# A Two-Helix Binder Against a DUF5082 Protein

The target is a DUF5082 domain-containing protein from Pseudobutyrivibrio.

Target sequence: MSLIDDLYSKINNLRAGINSNNAKIERLKTVKSEIKEDKELIEGYKKRWSDNICAPLAEDTTWYGNNKNKVVECATDGVSAEYTTFINNTDQVLDAICDKITQLENQNAEWLGIIGDCYSAINNLLNEIEKACN

Starting binder: MKIKMSELFMEAAEEVAEQILSLEEQAGGKISPELVEEIEQALVELIRAAQRFYDRLKKFEEAEEDEDEDDE

Modelled complex:
């Protein structure tokens, strides 16, 4: 039956697409986990900058005045703010990865529904053929 | 003007590095040698981490470009 063959071909194509999406999702999950570890590393560097650079600069009594105040401000307001921006950019990457995973999962769910409709159509056609033979 | 995630990551690291270098310039030799070493170590560690982060994202971006066909 040419129509039944067309339905099976559509099922096979959709299954291949779901398999491809599942492989993409697994790679995305791996990269997501690695980027979360990277974010924690940068958060650690920001803390060490505050503890090991900003605090000693502010506590230094070997110099003083407007120049020291500008240097302390650069460390606390300049460098620390840019570490925060870096961390926020990492969050944007993580959000984009999550959005892509969701898109692929939703596409798979839609394709699974179409596959189910194809099987229902095949079963109905096979039943009609069986009735006609009897 | 679309920026890839790997480029966004490296750009952010460059901004931190530029601020650290500005700090050293503004300090003008007034800070202790020990603190200079801490600042320079922070810069080295940042650059190494940024390269590692970039490589992870680049690997992902290249996999997205290559995955249209191969079932291997």
């Amino acid at each position: 039956m040419s129509l039944i063959d067309d339905l099976y071909s559509k099922i096979n194509n959709l299954r291949a697409g779901i398999n491809s999406n599942n492989a993409k999702i697994e790679r995305l999950k791996t990269v997501k986990s690695e980027i979360k570890e990277d974010k924690e590393l940068i958060e650690g560097y920001k803390k060490r900058w505050s503890d090991n650079i900003c605090a000693p600069l502010a506590e230094d009594t070997t110099w003083y005045g407007n120049n020291k105040n500008k240097v302390v401000e650069c460390a606390t307001d300049g460098v620390s703010a840019e570490y925060t921006t870096f961390i926020n950019n990492t969050d944007q990457v993580l959000d984009a990865i999550c959005d892509k995973i969701t898109q692929l999962e939703n596409q798979n769910a839609e394709w699974l529904g179409i596959i189910g409709d194809c099987y229902s159509a095949i079963n109905n056609l096979l039943n009609e053929i069986e009735k006609a033979c009897n | 003007m679309k920026i890839k995630m790997s480029e966004l990551f490296m750009e952010a690291a460059e901004e931190v590095a530029e601020q650290i270098l500005s700090l050293e310039e503004q300090a003008g030799g007034k800070i202790s040698p020990e603190l200079v070493e801490e600042i320079e170590q922070a810069l080295v560690e940042l650059i190494r981490a940024a390269q590692r982060f970039y490589d992870r994202l680049k690997k992902f971006e290249e996999a997205e470009e290559d995955e249209d066909e191969d079932d291997e």

All structures and binding effects described here are computed estimates, and only experiments could confirm them.

Mutant 1. The first mutant carries L23F in the binder's first helix and I39S in its second, and the starting design serves as the baseline. It is predicted to bind far better, so it becomes the new baseline. Leu23 sits against the target's Trp49, Leu57, Val71, Cys74 and Ala75; Phe23 keeps all of these and adds Ile53. Ser39 still touches Trp49 but gives up the contact Ile39 made with Ile53. The larger aromatic ring probably fills this nonpolar pocket more fully, though the two replacements are not tested apart.

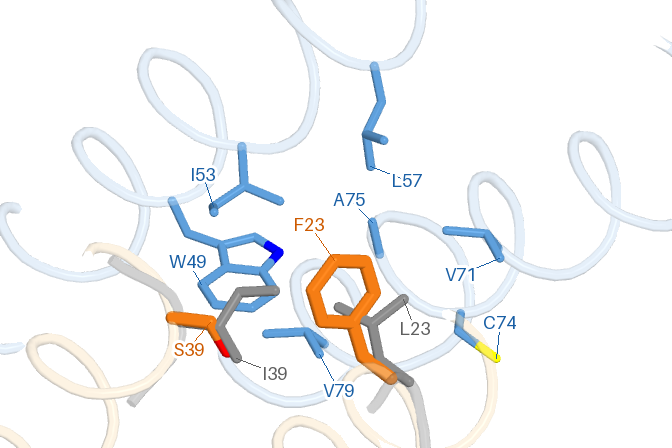
Close-up of L23F and I39S, with the old side chains gray, the new ones orange and the target's residues, including Trp49, Ile53 and Val71, blue. Throughout, dashed lines are the polar contacts of just the one model drawn; the text follows the consensus of the predictions, so the two can differ.

Mutant 2. Here I31E changes the loop between the helices, and E38D shortens an acidic side chain in helix 2. The mutant ranks far lower in the predictions, and the baseline stays as it was. Ile31 lies only loosely near the target's Leu57 and Trp63, while Glu31 rests on Trp63. Glu38 pairs with the target's Arg48, hydrogen-bonds to Asn52 and touches Ile53; Asp38 keeps only Ile53. One possible reason is that a charged group suits the nonpolar surroundings of position 31 poorly, but this mutant cannot separate the two replacements.

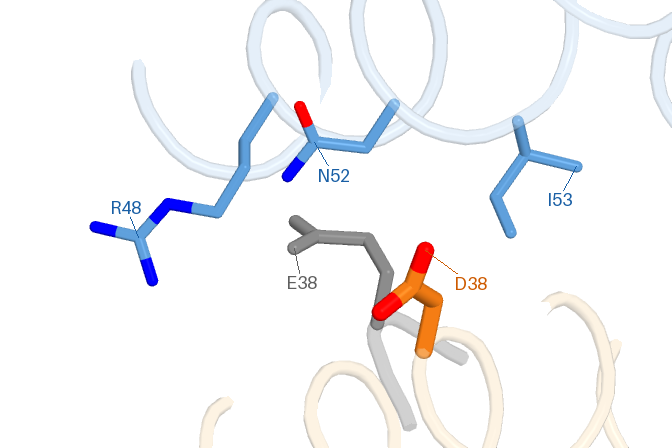
Close-up of E38D, with the target's Arg48, Asn52 and Ile53.

Mutant 3. Both replacements, L35I and F60Q, fall in helix 2. Predicted binding is weaker, and neither is carried forward. Ile35 touches the same target residues as Leu35 did, Ile53 and Leu57. Phe60 packs against the target's Arg27, Leu28 and Val31, whereas Gln60 reaches only Val31. The polar glutamine probably makes a poorer partner for this largely nonpolar patch, although L35I may also contribute.

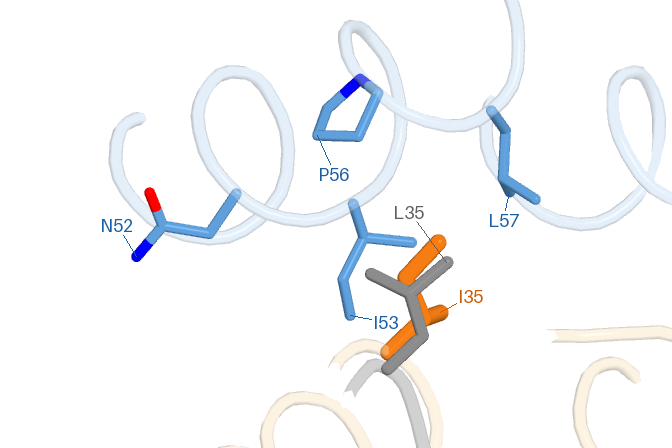
Close-up of L35I, with the target's Asn52, Ile53, Pro56 and Leu57.

Mutant 4. L46F and F53W each place a larger ring in helix 2. The mutant is predicted to bind worse than the baseline, which is kept. Phe46 actually gains contact, settling on the target's Ile42, Tyr83 and Phe86, which Leu46 meets only lightly or not at all. Trp53 touches Ile35 and Asp38 but leaves Leu41 and Ile42, both of which Phe53 covers. The loss of those two nonpolar neighbors may explain the result, with the share of each replacement unknown.

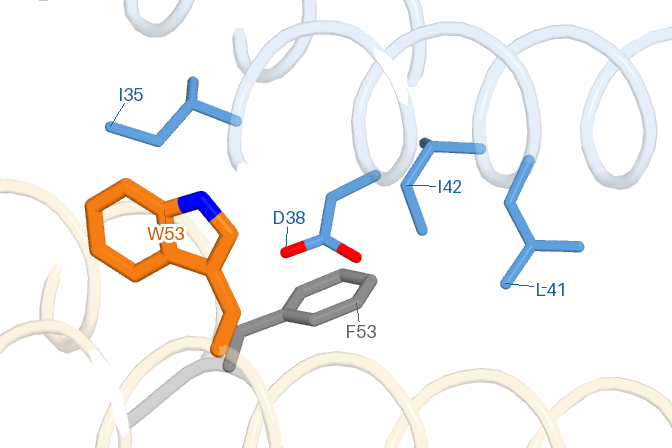
Close-up of F53W, with the target's Ile35, Asp38, Leu41 and Ile42.

Mutant 5. Q19G removes a side chain from the middle of helix 1, and E72D alters the binder's last residue. The mutant ranks far lower by prediction, so the baseline is unchanged. Gln19 lies across the target's Gly78, Val79 and Glu82; Gly19 scarcely reaches Val79 and Glu82. Residue 72 has no steady contact with the target in either form, so Q19G is the likelier cause. Glycine simply has no side chain with which to cover this surface.

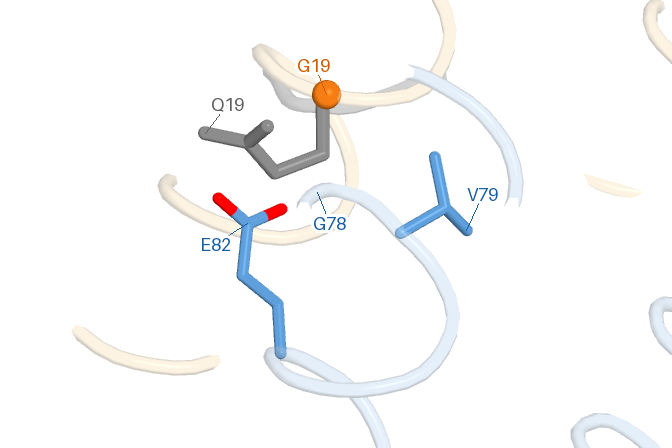
Close-up of Q19G, with the target's Gly78, Val79 and Glu82.

Mutant 6. A49E and E67Y both alter helix 2, one adding a negative charge and the other removing one. Predicted binding is weaker, and the baseline holds. Ala49 touches the target's Tyr45, while Glu49 rests on Leu41 and comes close to Asp38, which is also negative. Glu67 forms a salt bridge with the target's Lys24; Tyr67 makes no steady contact. The likely trouble is charge, misplaced at 49 and missing at 67, but the two effects cannot be told apart.

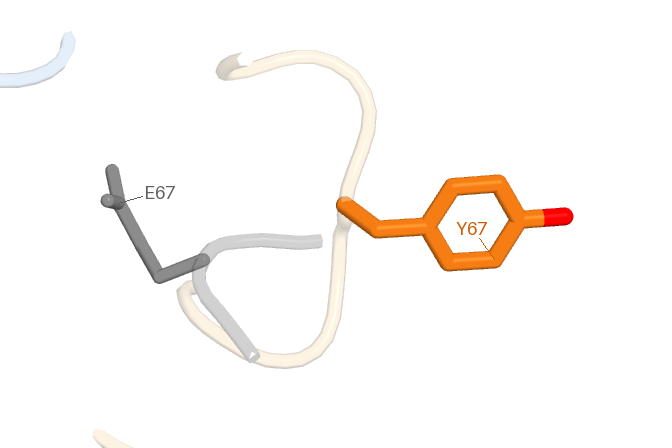
Close-up of E67Y, with the old binder laid onto the new pose and no target residue close enough to be drawn.

Mutant 7. V16I enlarges a side chain in helix 1, and R56F swaps a charged residue for an aromatic one in helix 2. This mutant is predicted to bind worse and is set aside. Ile16 meets the same target residues as Val16: Glu82, Tyr83 and Phe86. Arg56 makes salt bridges with the target's Glu34 and Asp38, while Phe56 only packs against Val31 and Glu34. Losing a positive charge opposite two acids is a plausible reason, though V16I is not cleared.

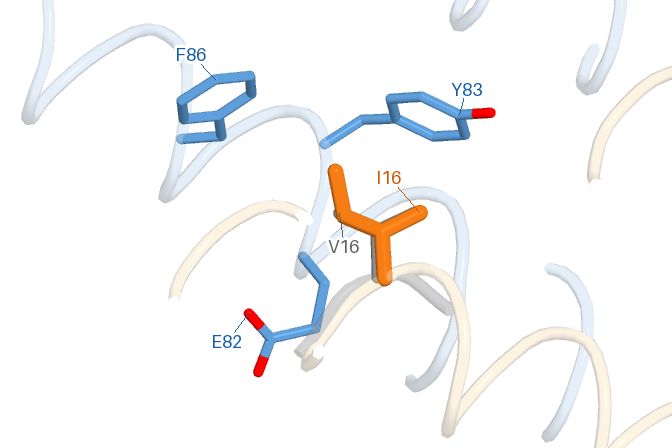
Close-up of V16I, with the target's Glu82, Tyr83 and Phe86.

Mutant 8. Q26R sits near the end of helix 1 and E45M in the middle of helix 2. The mutant ranks far lower in the predictions, and the baseline remains. Gln26 touches the target's Cys74; Arg26 adds Val71 and Lys70, the latter carrying the same positive charge. Glu45 packs on Tyr45 and pairs with Arg48, and Met45 still touches both but has no charge to offer. The lost salt bridge with Arg48 may matter, yet the pair of replacements leaves the cause open.

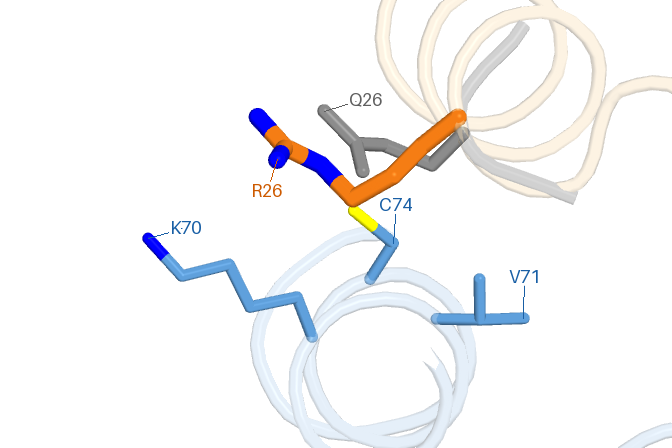
Close-up of Q26R, with the target's Lys70, Val71 and Cys74.

Mutant 9. L46H returns to position 46 in helix 2, and E72R reverses the charge at the binder's end. It is predicted to bind worse, so neither replacement is kept. Leu46 lies loosely near the target's Tyr45, Tyr83 and Phe86, and His46 packs on Phe86. Residue 72 again has no steady contact, which points toward L46H. Elsewhere, the binder's Phe9 loses its contacts with Ile35 and Thr90, but the contacts do not show clearly why the mutant falls behind.

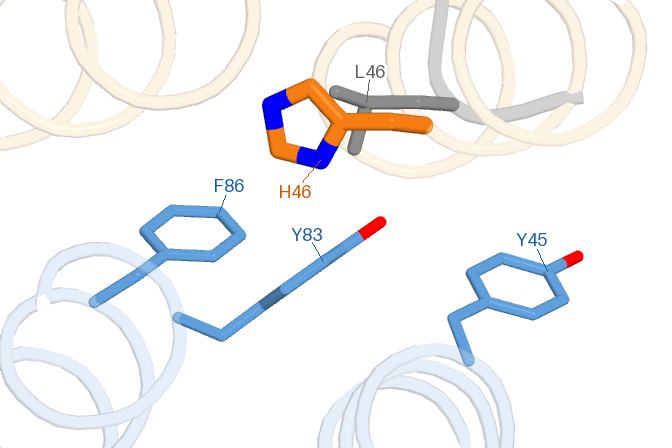
Close-up of L46H, with the target's Tyr45, Tyr83 and Phe86.

Mutant 10. L35I is tried again in helix 2, now beside E67Q. Predicted binding is weaker once more, and the baseline does not change. As before, Ile35 touches the same target residues as Leu35, Ile53 and Leu57. Gln67 stays on the target's Lys24 and hydrogen-bonds to Arg27, but it cannot form the salt bridge that Glu67 makes with Lys24. That missing charge is a reasonable explanation, while L35I, present in two mutants with weaker predictions, also remains suspect.

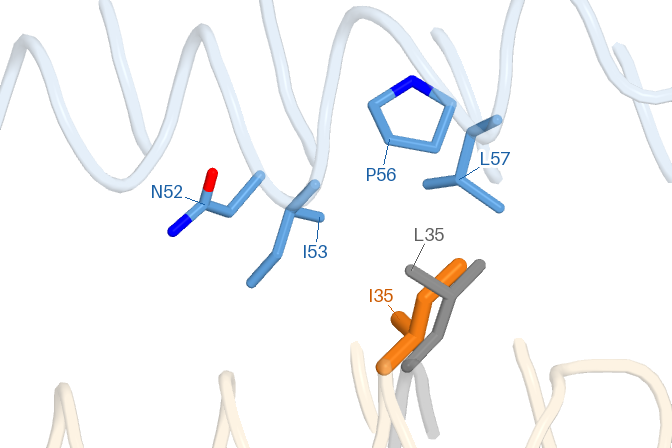
Close-up of L35I, with the target's Asn52, Ile53, Pro56 and Leu57.

Mutant 11. Two replacements in helix 1 come together, S22V and Q26K. The mutant is predicted to bind about as well as the baseline, which therefore stays in place. Residue 22 lies at the edge of the interface, and both Ser22 and Val22 only graze the target's Cys74. Gln26 and Lys26 each pack on that same cysteine. With the contacts so little altered, a level result is unsurprising.

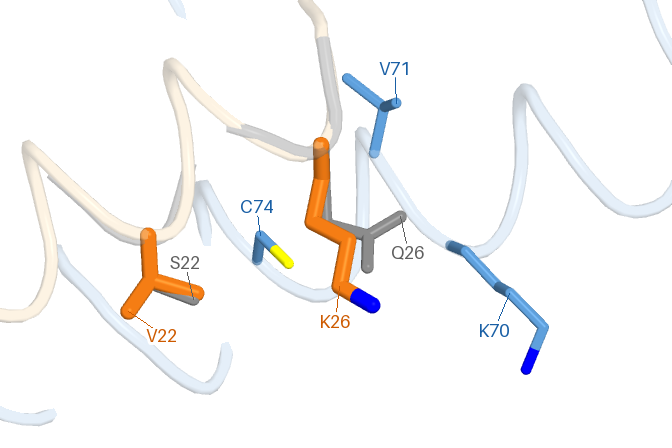
Close-up of Q26K and S22V, with the target's Lys70, Val71 and Cys74.

Mutant 12. M5E puts an acid near the start of helix 1, and F23L restores the starting residue at position 23 while Ser39 remains. The mutant ranks far lower by prediction, and the baseline keeps Met5 and Phe23. Both Met5 and Glu5 touch the target's Val93. Leu23 still meets Trp49, Leu57, Val71, Cys74 and Ala75 but loses Ile53, the contact that Phe23 had added. The smaller side chain probably fills the pocket less well, though M5E may be as much to blame.

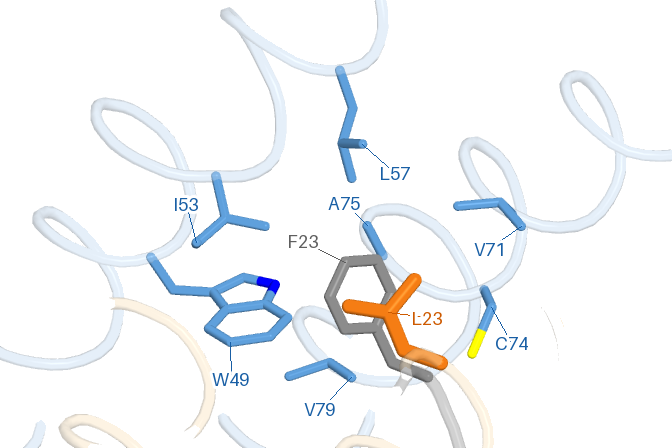
Close-up of F23L, with the target's Trp49, Ile53, Leu57, Val71, Cys74, Ala75 and Val79.

Mutant 13. V16I and Q26K, each seen before with another partner, now share helix 1. The mutant is predicted to bind far worse, and the baseline stands. Ile16 again touches the target's Glu82, Tyr83 and Phe86, just as Val16 does. Lys26 now only brushes Val71 and Cys74. Since Q26K beside S22V left predicted binding level, V16I is the likelier source of the drop, but its unchanged contacts do not explain it.

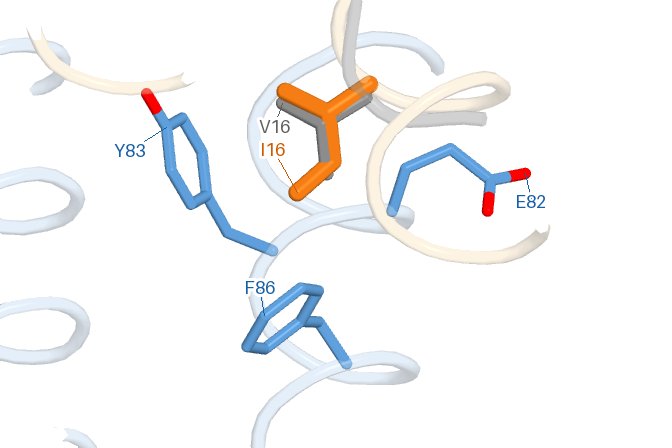
Close-up of V16I, with the target's Glu82, Tyr83 and Phe86.

Mutant 14. A12R and A42L replace two small alanines, one in each helix, with longer side chains. The mutant is predicted to bind better, and both replacements enter the new baseline. Ala12 touches only the target's Phe86; Arg12 keeps it, adds Thr85 and Asn89, and forms a salt bridge with Glu82. Ala42 packs on Trp49, and Leu42 extends this contact to Tyr45 and Arg48. The added reach of both side chains probably helps, in proportions that remain unknown.

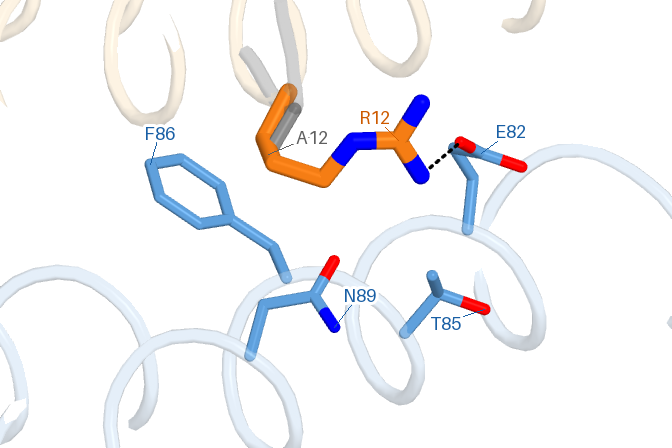
Close-up of A12R, with the target's Glu82, Thr85, Phe86 and Asn89.

Mutant 15. E15D in helix 1 and E38D in helix 2 each shorten an acid without changing its charge. Predicted binding is about the same, so the baseline is retained. Asp15, like Glu15, lies against the target's Glu82, a neighbor of like charge. Asp38 gives up the salt bridge with Arg48 and the hydrogen bond to Asn52 that Glu38 makes. Arg12 also trades its salt bridge with Glu82 for a hydrogen bond to Asn89. Why these losses carry no predicted cost is not clear from the contacts.

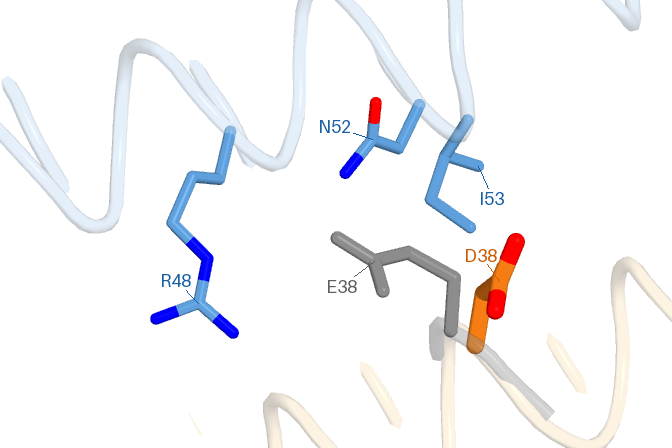
Close-up of E38D, with the target's Arg48, Asn52 and Ile53.

Mutant 16. A49L and F53Y lie one helical turn apart in helix 2. The mutant is predicted to bind worse, and the baseline is left as it was. Leu49 gains ground, adding the target's Asp38 and Leu41 to the Tyr45 contact of Ala49. Tyr53 keeps Asp38 but loses Leu41, Ile42 and Phe86, all of which Phe53 touches. As with F53W, the missing nonpolar contacts at position 53 offer a likely reason, though A49L is not ruled out.

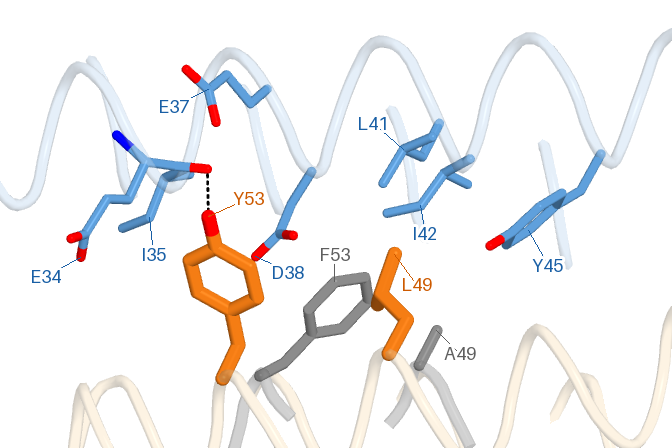
Close-up of F53Y and A49L, with the target's Asp38, Leu41, Ile42 and Tyr45 among the residues drawn.

The overall best is mutant 14, which combines L23F, I39S, A12R and A42L and is predicted to bind far better than the starting design.

Final binder: MKIKMSELFMERAEEVAEQILSFEEQAGGKISPELVEESEQLLVELIRAAQRFYDRLKKFEEAEEDEDEDDE

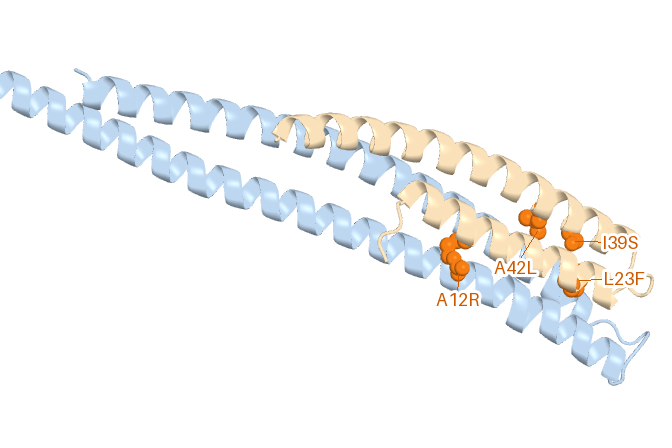
The whole final complex, with the target pale blue, the binder pale orange and the side chains that differ from the start shown as orange spheres.

What does this target want from a binder? The predictions favor a nonpolar core with well-placed charges around it. Position 23 calls for a large aromatic side chain against the target's Trp49, Ile53, Val71, Cys74 and Ala75. Phenylalanine also looks best at 53, beside Leu41, Ile42 and Phe86, since tryptophan and tyrosine both appear in mutants predicted to bind worse. Leucine at 42 is favored for its reach over Tyr45, Arg48 and Trp49.

Shape seems to matter even where contacts look alike. Val16 and Leu35 are best left alone, because isoleucine at either position accompanies weaker predicted binding twice. Leu46 also looks worth keeping, as neither phenylalanine nor histidine is predicted to improve on it.

Charge should answer charge. Arginine is favored at 12 near the target's Glu82 and at 56 opposite Glu34 and Asp38, while glutamate suits 45 beside Arg48 and 67 near Lys24 and Arg27. The predictions advise against glycine at 19, and they give reason for caution about acids at 5, 31 and 49. Positions 26 and 38 may be more forgiving: Q26K and E38D each appear in a mutant that ranks level, though each also appears in one that ranks far lower. All of these replacements were tested in pairs, so each lesson about a single position remains provisional.